# Shaping a minibinder against a Granulicella DUF3368 protein

The surface this binder covers is largely helical. One helix near the target's C-terminus presents serines alongside a leucine and a valine, while neighboring helices and loops add arginines, a glutamate and stretches of accessible backbone. The target is a DUF3368 domain-containing protein from Granulicella, and the sequence used here may be a single domain of it.

Target sequence: MIVVADTSPLNYLVLIEHIDVLPKLYGSVVIPIAVREELLVPLAPQPVRRWIESAPDWLEVRDSGAITLSFDPKLDAGEREAITLAHVHRDSLLLIDEALGRQEARHFGIEIIGTLGILRYAHLRGLLDLNEAVKSLQTTTFQASPSLIKSVLASV

Starting minibinder, 75 residues: ETDEERLRRKFRARFGDPDFEFDDDFFDGLEDYLEFIFGPELREILASDEGVDELLENLRDYLREFIEEEKEARQ

Every structure and outcome here comes from a prediction model, with no binding measured.

In the starting design, the binder's second helix lays Y33, F36 and I37 around target L148, while D32 and E35 form salt bridges with target arginines. Its third helix adds charge pairs, and its fourth lies against the target from S145 to A154. All target residues mentioned are numbered above 90, so lower numbers belong to the binder. Each trial makes one or two replacements in the current lead, the best design so far, and is compared with it.

## Trial 1: I37Q

What happens when glutamine replaces I37, in the binder's second helix?

Result: The calculation strongly disfavors it. I37 rests against target L148, S151 and V152, and with glutamine the model cannot place the binder reliably. A polar amide is probably a poor partner for this mostly greasy patch. The starting design remains the current lead.

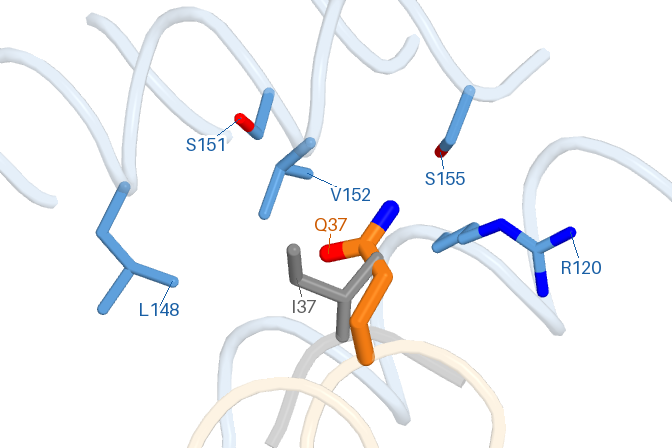
I37Q laid onto the earlier design's pose near target L148, S151 and V152, with the old side chain gray, the new one orange and target residues blue. The close-ups each come from a single predicted structure, whose polar contacts are dashed; the text counts only contacts that most of the models share.

## Trial 2: I37F

How does phenylalanine fare at the same position?

Result: It is heavily disfavored, and isoleucine stays. Again the binder's placement is uncertain, leaving no new contacts to inspect. Phenylalanine is hydrophobic but larger and flatter than isoleucine, which suggests that shape matters beside target L148 and V152.

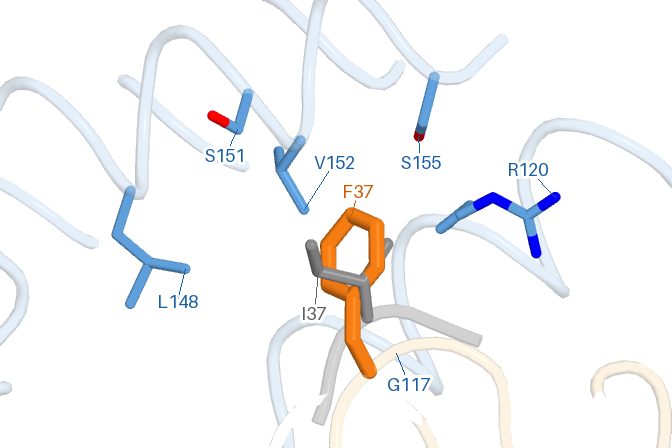
I37F with target R120, L148, S151 and V152.

## Trial 3: Y62A

What follows from trimming Y62, in the fourth helix, to alanine?

Result: Y62A is favored by the calculation and becomes the current lead. Tyrosine lies against target K150, S151 and A154; alanine keeps the first two. Elsewhere, binder E35 and F36 gain hydrogen bonds to the backbone of target I112 and G114, and P40 reaches target E111, although F36 loses target F142. A small side chain here may let the whole binder settle more comfortably.

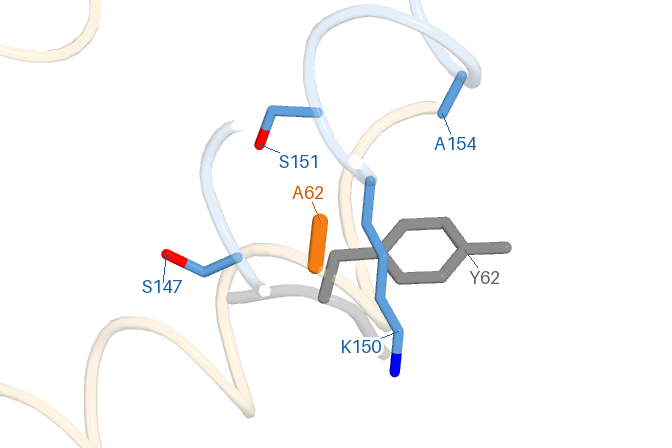
Y62A beside target S147, K150, S151 and A154.

## Trial 4: I37R

What does arginine do at position 37?

Result: This replacement is strongly disfavored and is dropped. In the current lead, I37 touches target L148 and V152, whereas the arginine variant has no dependable docking position. Those hydrophobic neighbors offer nothing to offset a positive charge, a likely source of trouble.

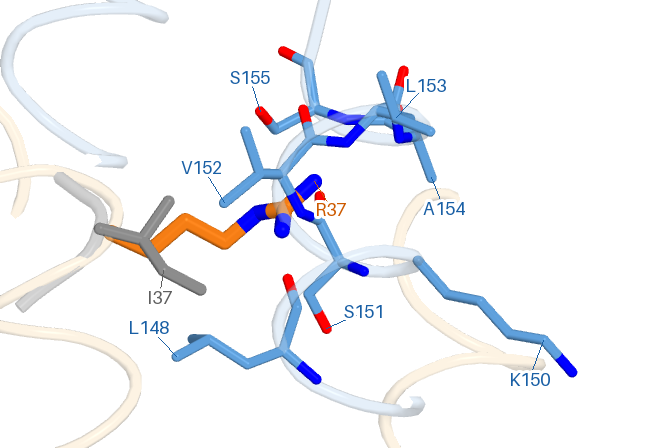
I37R laid onto the earlier design's pose, near target L148, S151 and V152.

## Trial 5: F36Q and L59F

What comes of glutamine at 36, in the second helix, with phenylalanine at 59, in the fourth?

Result: The pair is disfavored by a wide margin, and neither replacement is kept. F36 touches target D97, R102, G114, L116 and L148. Glutamine retains only R102 and L148, and its backbone hydrogen bond moves from G114 to G117. F59 keeps leucine's contacts with target S151 and S155 but loses A154. Binder Y33 and E35 also each lose a hydrogen bond to the target backbone. Blame cannot be assigned to either replacement alone.

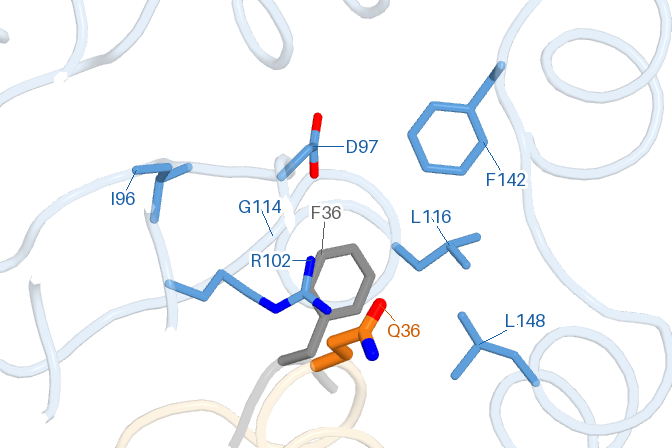
F36Q among target D97, R102, G114, L116 and L148.

## Trial 6: I37G and F66L

How does the design respond to glycine at 37 plus leucine at 66, in the fourth helix?

Result: The calculation strongly disfavors the combination, so the current lead stands. Glycine only grazes target L148 and V152, where isoleucine sits firmly. F66 just brushes target S147, and leucine makes no consistent contact. Removing the side chain at 37 plausibly leaves a gap and loosens the helix, though F66L may contribute too.

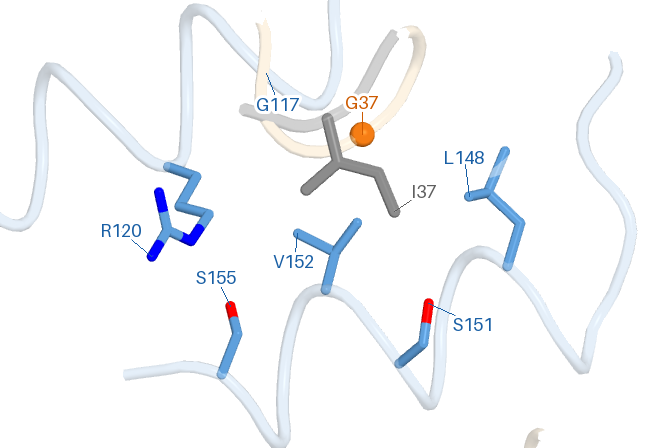
I37G with target G117, R120, L148 and V152.

## Trial 7: N58Q

What is the effect of lengthening N58, in the fourth helix, to glutamine?

Result: The calculation is essentially indifferent, and N58 stays. Asparagine hardly reaches target A154. Glutamine, one carbon longer, lies against A154 and S155 and hydrogen-bonds to their backbone. These additions bring no evident benefit, perhaps because water serves equally well at the target's exposed end.

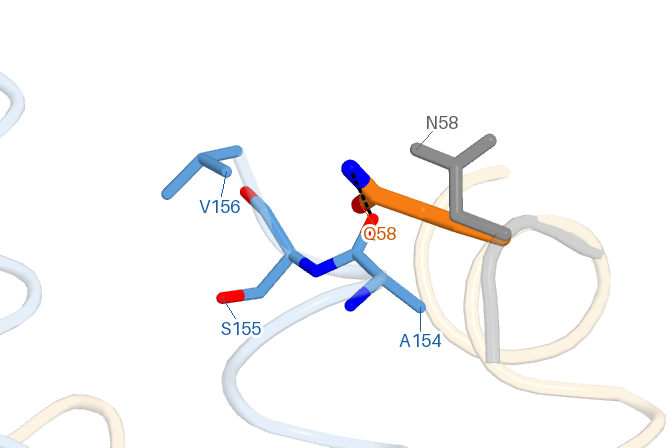
N58Q near target A154, S155 and V156.

## Trial 8: R43K

How does lysine compare with R43, in the third helix?

Result: It is neither favored nor disfavored, and the current lead keeps arginine. Both side chains form a salt bridge with target E111. Either long, positively charged residue appears to suit this loop.

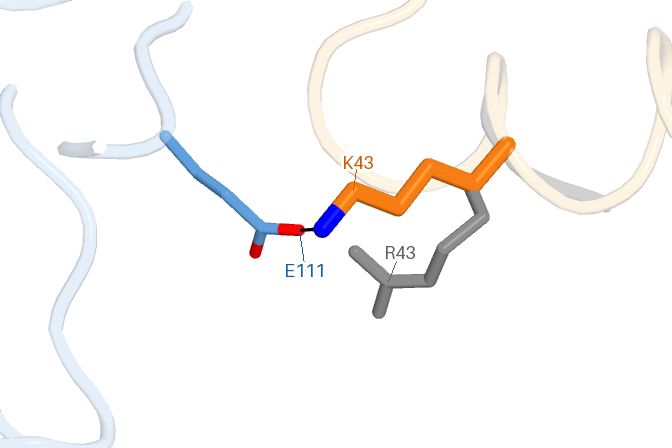
R43K and target E111.

## Trial 9: L59S

What happens when L59 shrinks to serine?

Result: L59S is strongly disfavored by the calculation and is discarded. Leucine spans target S151, A154 and S155, while serine only skims S151. Binder Y33 also loses hydrogen bonds to target S147 and the backbone of L148. In this particular design, leucine may help hold the tyrosine in place against the target helix.

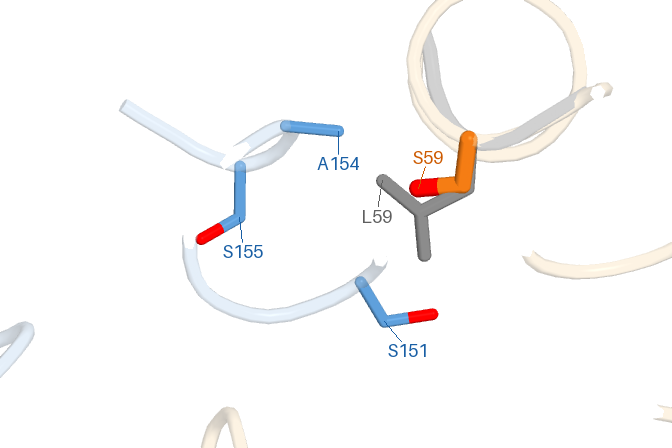
L59S facing target S151, A154 and S155.

## Trial 10: I37L and A62W

What do leucine at 37 and tryptophan at 62 do together?

Result: They are heavily disfavored, leaving the current lead unchanged. Although it is an isomer of isoleucine, leucine makes only glancing contact with target L148 and V152. Tryptophan keeps alanine's contact with target S151 but trades K150 for S147, and binder Y33 loses its hold on S147. Different branching at 37, crowding at 62, or both could be responsible.

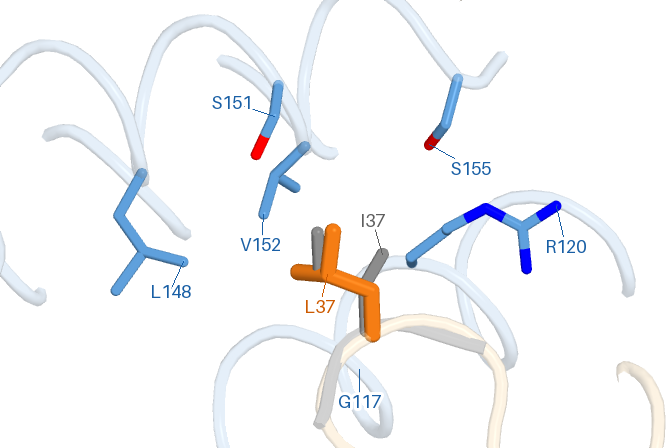
I37L with target G117, R120, L148 and V152.

## Trial 11: G39I

What if isoleucine replaces G39, in the loop between the second and third helices?

Result: The calculation strongly disfavors this, and glycine is retained. G39 lightly touches target I112 and I113, but the variant cannot be positioned with any certainty. The turn may need glycine's backbone freedom, or there may be no room for a branched side chain.

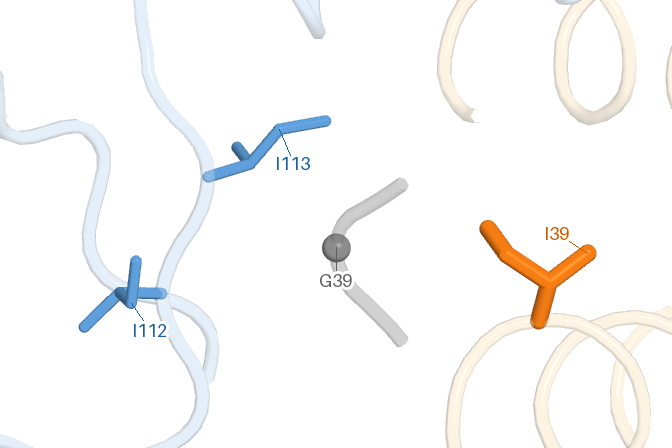
G39I laid onto the earlier design's pose, beside target I112 and I113.

## Trial 12: Y33H and L59F

How does histidine at 33, in the second helix, fare alongside phenylalanine at 59?

Result: The calculation has no real preference, so the pair is not adopted. Like tyrosine, histidine rests against target S147, L148 and S151 and hydrogen-bonds to S151, but the bonds to S147 and the target backbone disappear. F59 covers the same target residues as leucine. Binder D32 gains a salt bridge with target R106, while E35 loses its bond to target I112. Gains and losses may roughly cancel.

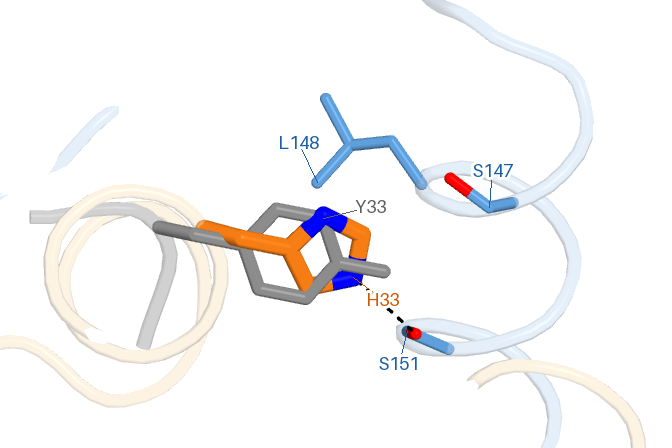
Y33H against target S147, L148 and S151.

## Trial 13: Y33F and A62Y

What results from phenylalanine at 33 with tyrosine restored at 62?

Result: This pairing is strongly disfavored and goes no further. Without the hydroxyl, F33 makes none of tyrosine's hydrogen bonds and touches only target L148. Y62 contacts target S151 but loses alanine's contact with K150. Trial 3 already points to a cost for tyrosine at 62, and a nonpolar ring beside the target's serines may add to it.

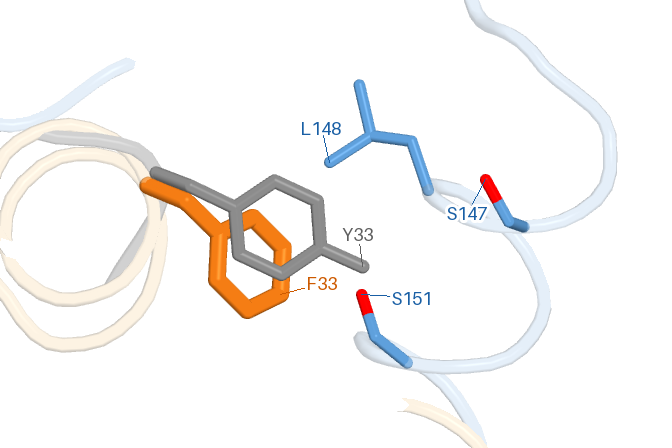
Y33F near target S147, L148 and S151.

## Trial 14: Y33H and F36Q

What happens when histidine at 33 is paired with glutamine at 36?

Result: The calculation favors the pair, and both replacements join Y62A in the current lead. H33 keeps tyrosine's contacts with target S147, L148 and S151, hydrogen-bonding only to S151. Q36 touches target R102 and L148, gives up phenylalanine's other contacts, and shifts its backbone hydrogen bond from G114 to G117. Binder D32 gains a salt bridge with target R106, and I37 regains target S151.

Smaller polar side chains may suit the serines and arginine here, but the contacts do not fully explain the gain. Q36 makes the same contacts in trial 5, with the opposite outcome. Neither replacement is tested alone, so the credit belongs to the pair.

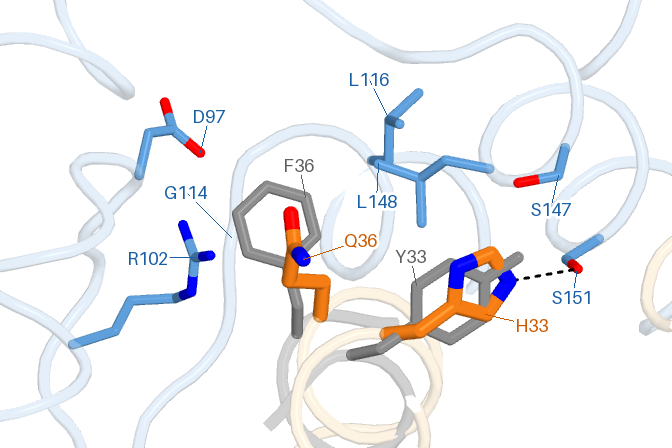
F36Q and Y33H with target R102, L116, S147, L148 and S151.

## Trial 15: A62D

How does aspartate do at position 62?

Result: It is disfavored by a large margin, and alanine remains. Both residues touch target K150 and S151, but aspartate forms no salt bridge with the lysine, and binder H33 loses its packing against S151. An unpaired charge pressed against the target helix is a plausible cause.

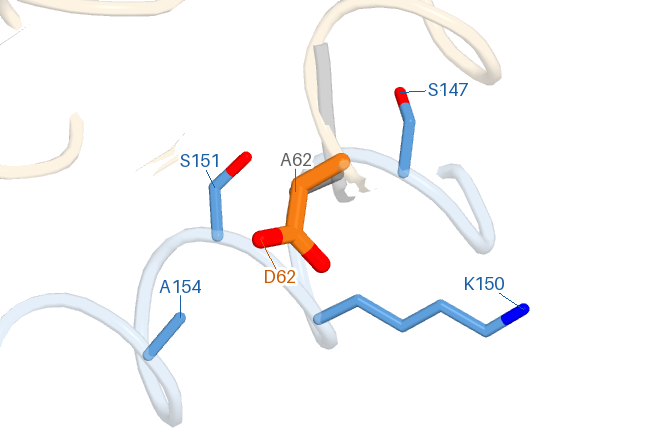
A62D beside target S147, K150, S151 and A154.

## Trial 16: E65H

What changes when histidine replaces E65, in the fourth helix?

Result: The calculation treats the two about equally, and E65 stays. Glutamate touches target P146, S147 and K150 and forms a salt bridge with the lysine. Histidine loses that bridge and the P146 contact, suggesting that this charge pair contributes little.

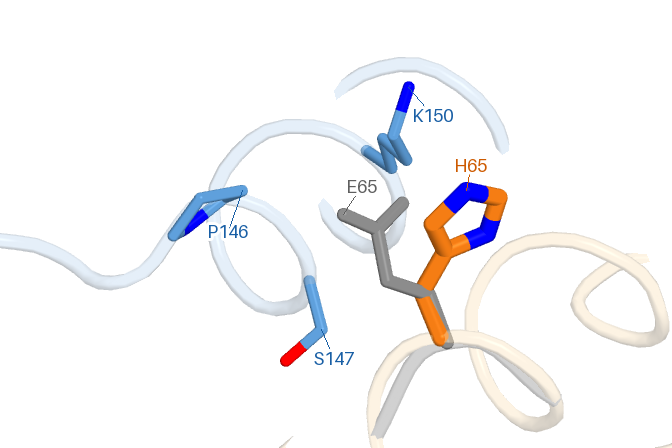
E65H near target P146, S147 and K150.

## Trial 17: L59S

How does serine at 59 fare now that the binder carries H33 and Q36?

Result: This time it is neither favored nor disfavored, and the current lead keeps leucine. Serine gives up leucine's contacts with target S151, A154 and S155, apart from a faint touch of A154. Binder Q36 moves its backbone hydrogen bond from target G117 to G114. The hydrogen bonds lost in trial 9 belong to Y33, which is now gone, so the need for leucine may depend on the residue at 33.

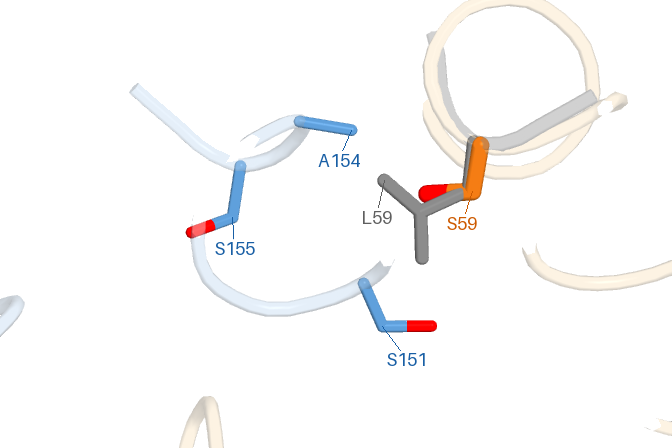
L59S with target S151, A154 and S155.

## The final design

The best design overall comes from trial 14 and carries Y33H, F36Q and Y62A. The calculation strongly favors it over the start and predicts its interface with confidence.

Final sequence: ETDEERLRRKFRARFGDPDFEFDDDFFDGLEDHLEQIFGPELREILASDEGVDELLENLRDALREFIEEEKEARQ

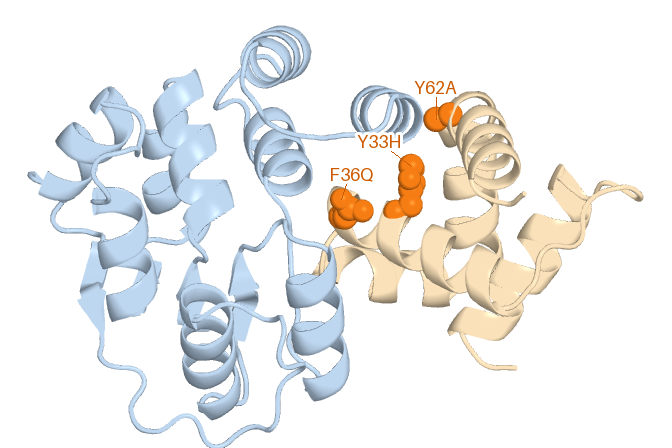
The final complex, with the target pale blue, the binder pale orange and the side chains that differ from the start as orange spheres.

## What this target wants from a binder

The predictions favor isoleucine at binder position 37, against target L148, S151 and V152, and glycine in the turn at 39. Every variant that alters either is strongly disfavored, although glycine and leucine at 37 are tested only alongside other replacements. At 62, the predictions favor small, uncharged alanine and argue against aromatic bulk or a negative charge.

Histidine at 33 and glutamine at 36 are favored together, with histidine hydrogen-bonding to target S151. Leucine at 59 is the safer predicted choice, mattering greatly in the design with Y33 and F36 but little with H33 and Q36.

Around this center, the modelled interface pairs binder D32, E35 and E41 with target arginines, sets F38 against target R120 and S155, rests P40 on target L93 and E111, and hydrogen-bonds E69 to target S145 and S147. None of these is varied, so their importance is untested. The predictions accept either arginine or lysine at 43 and show little preference between the residues tried at 58 and 65. Overall, they favor a close fit along the target's C-terminal helix over simply adding contacts.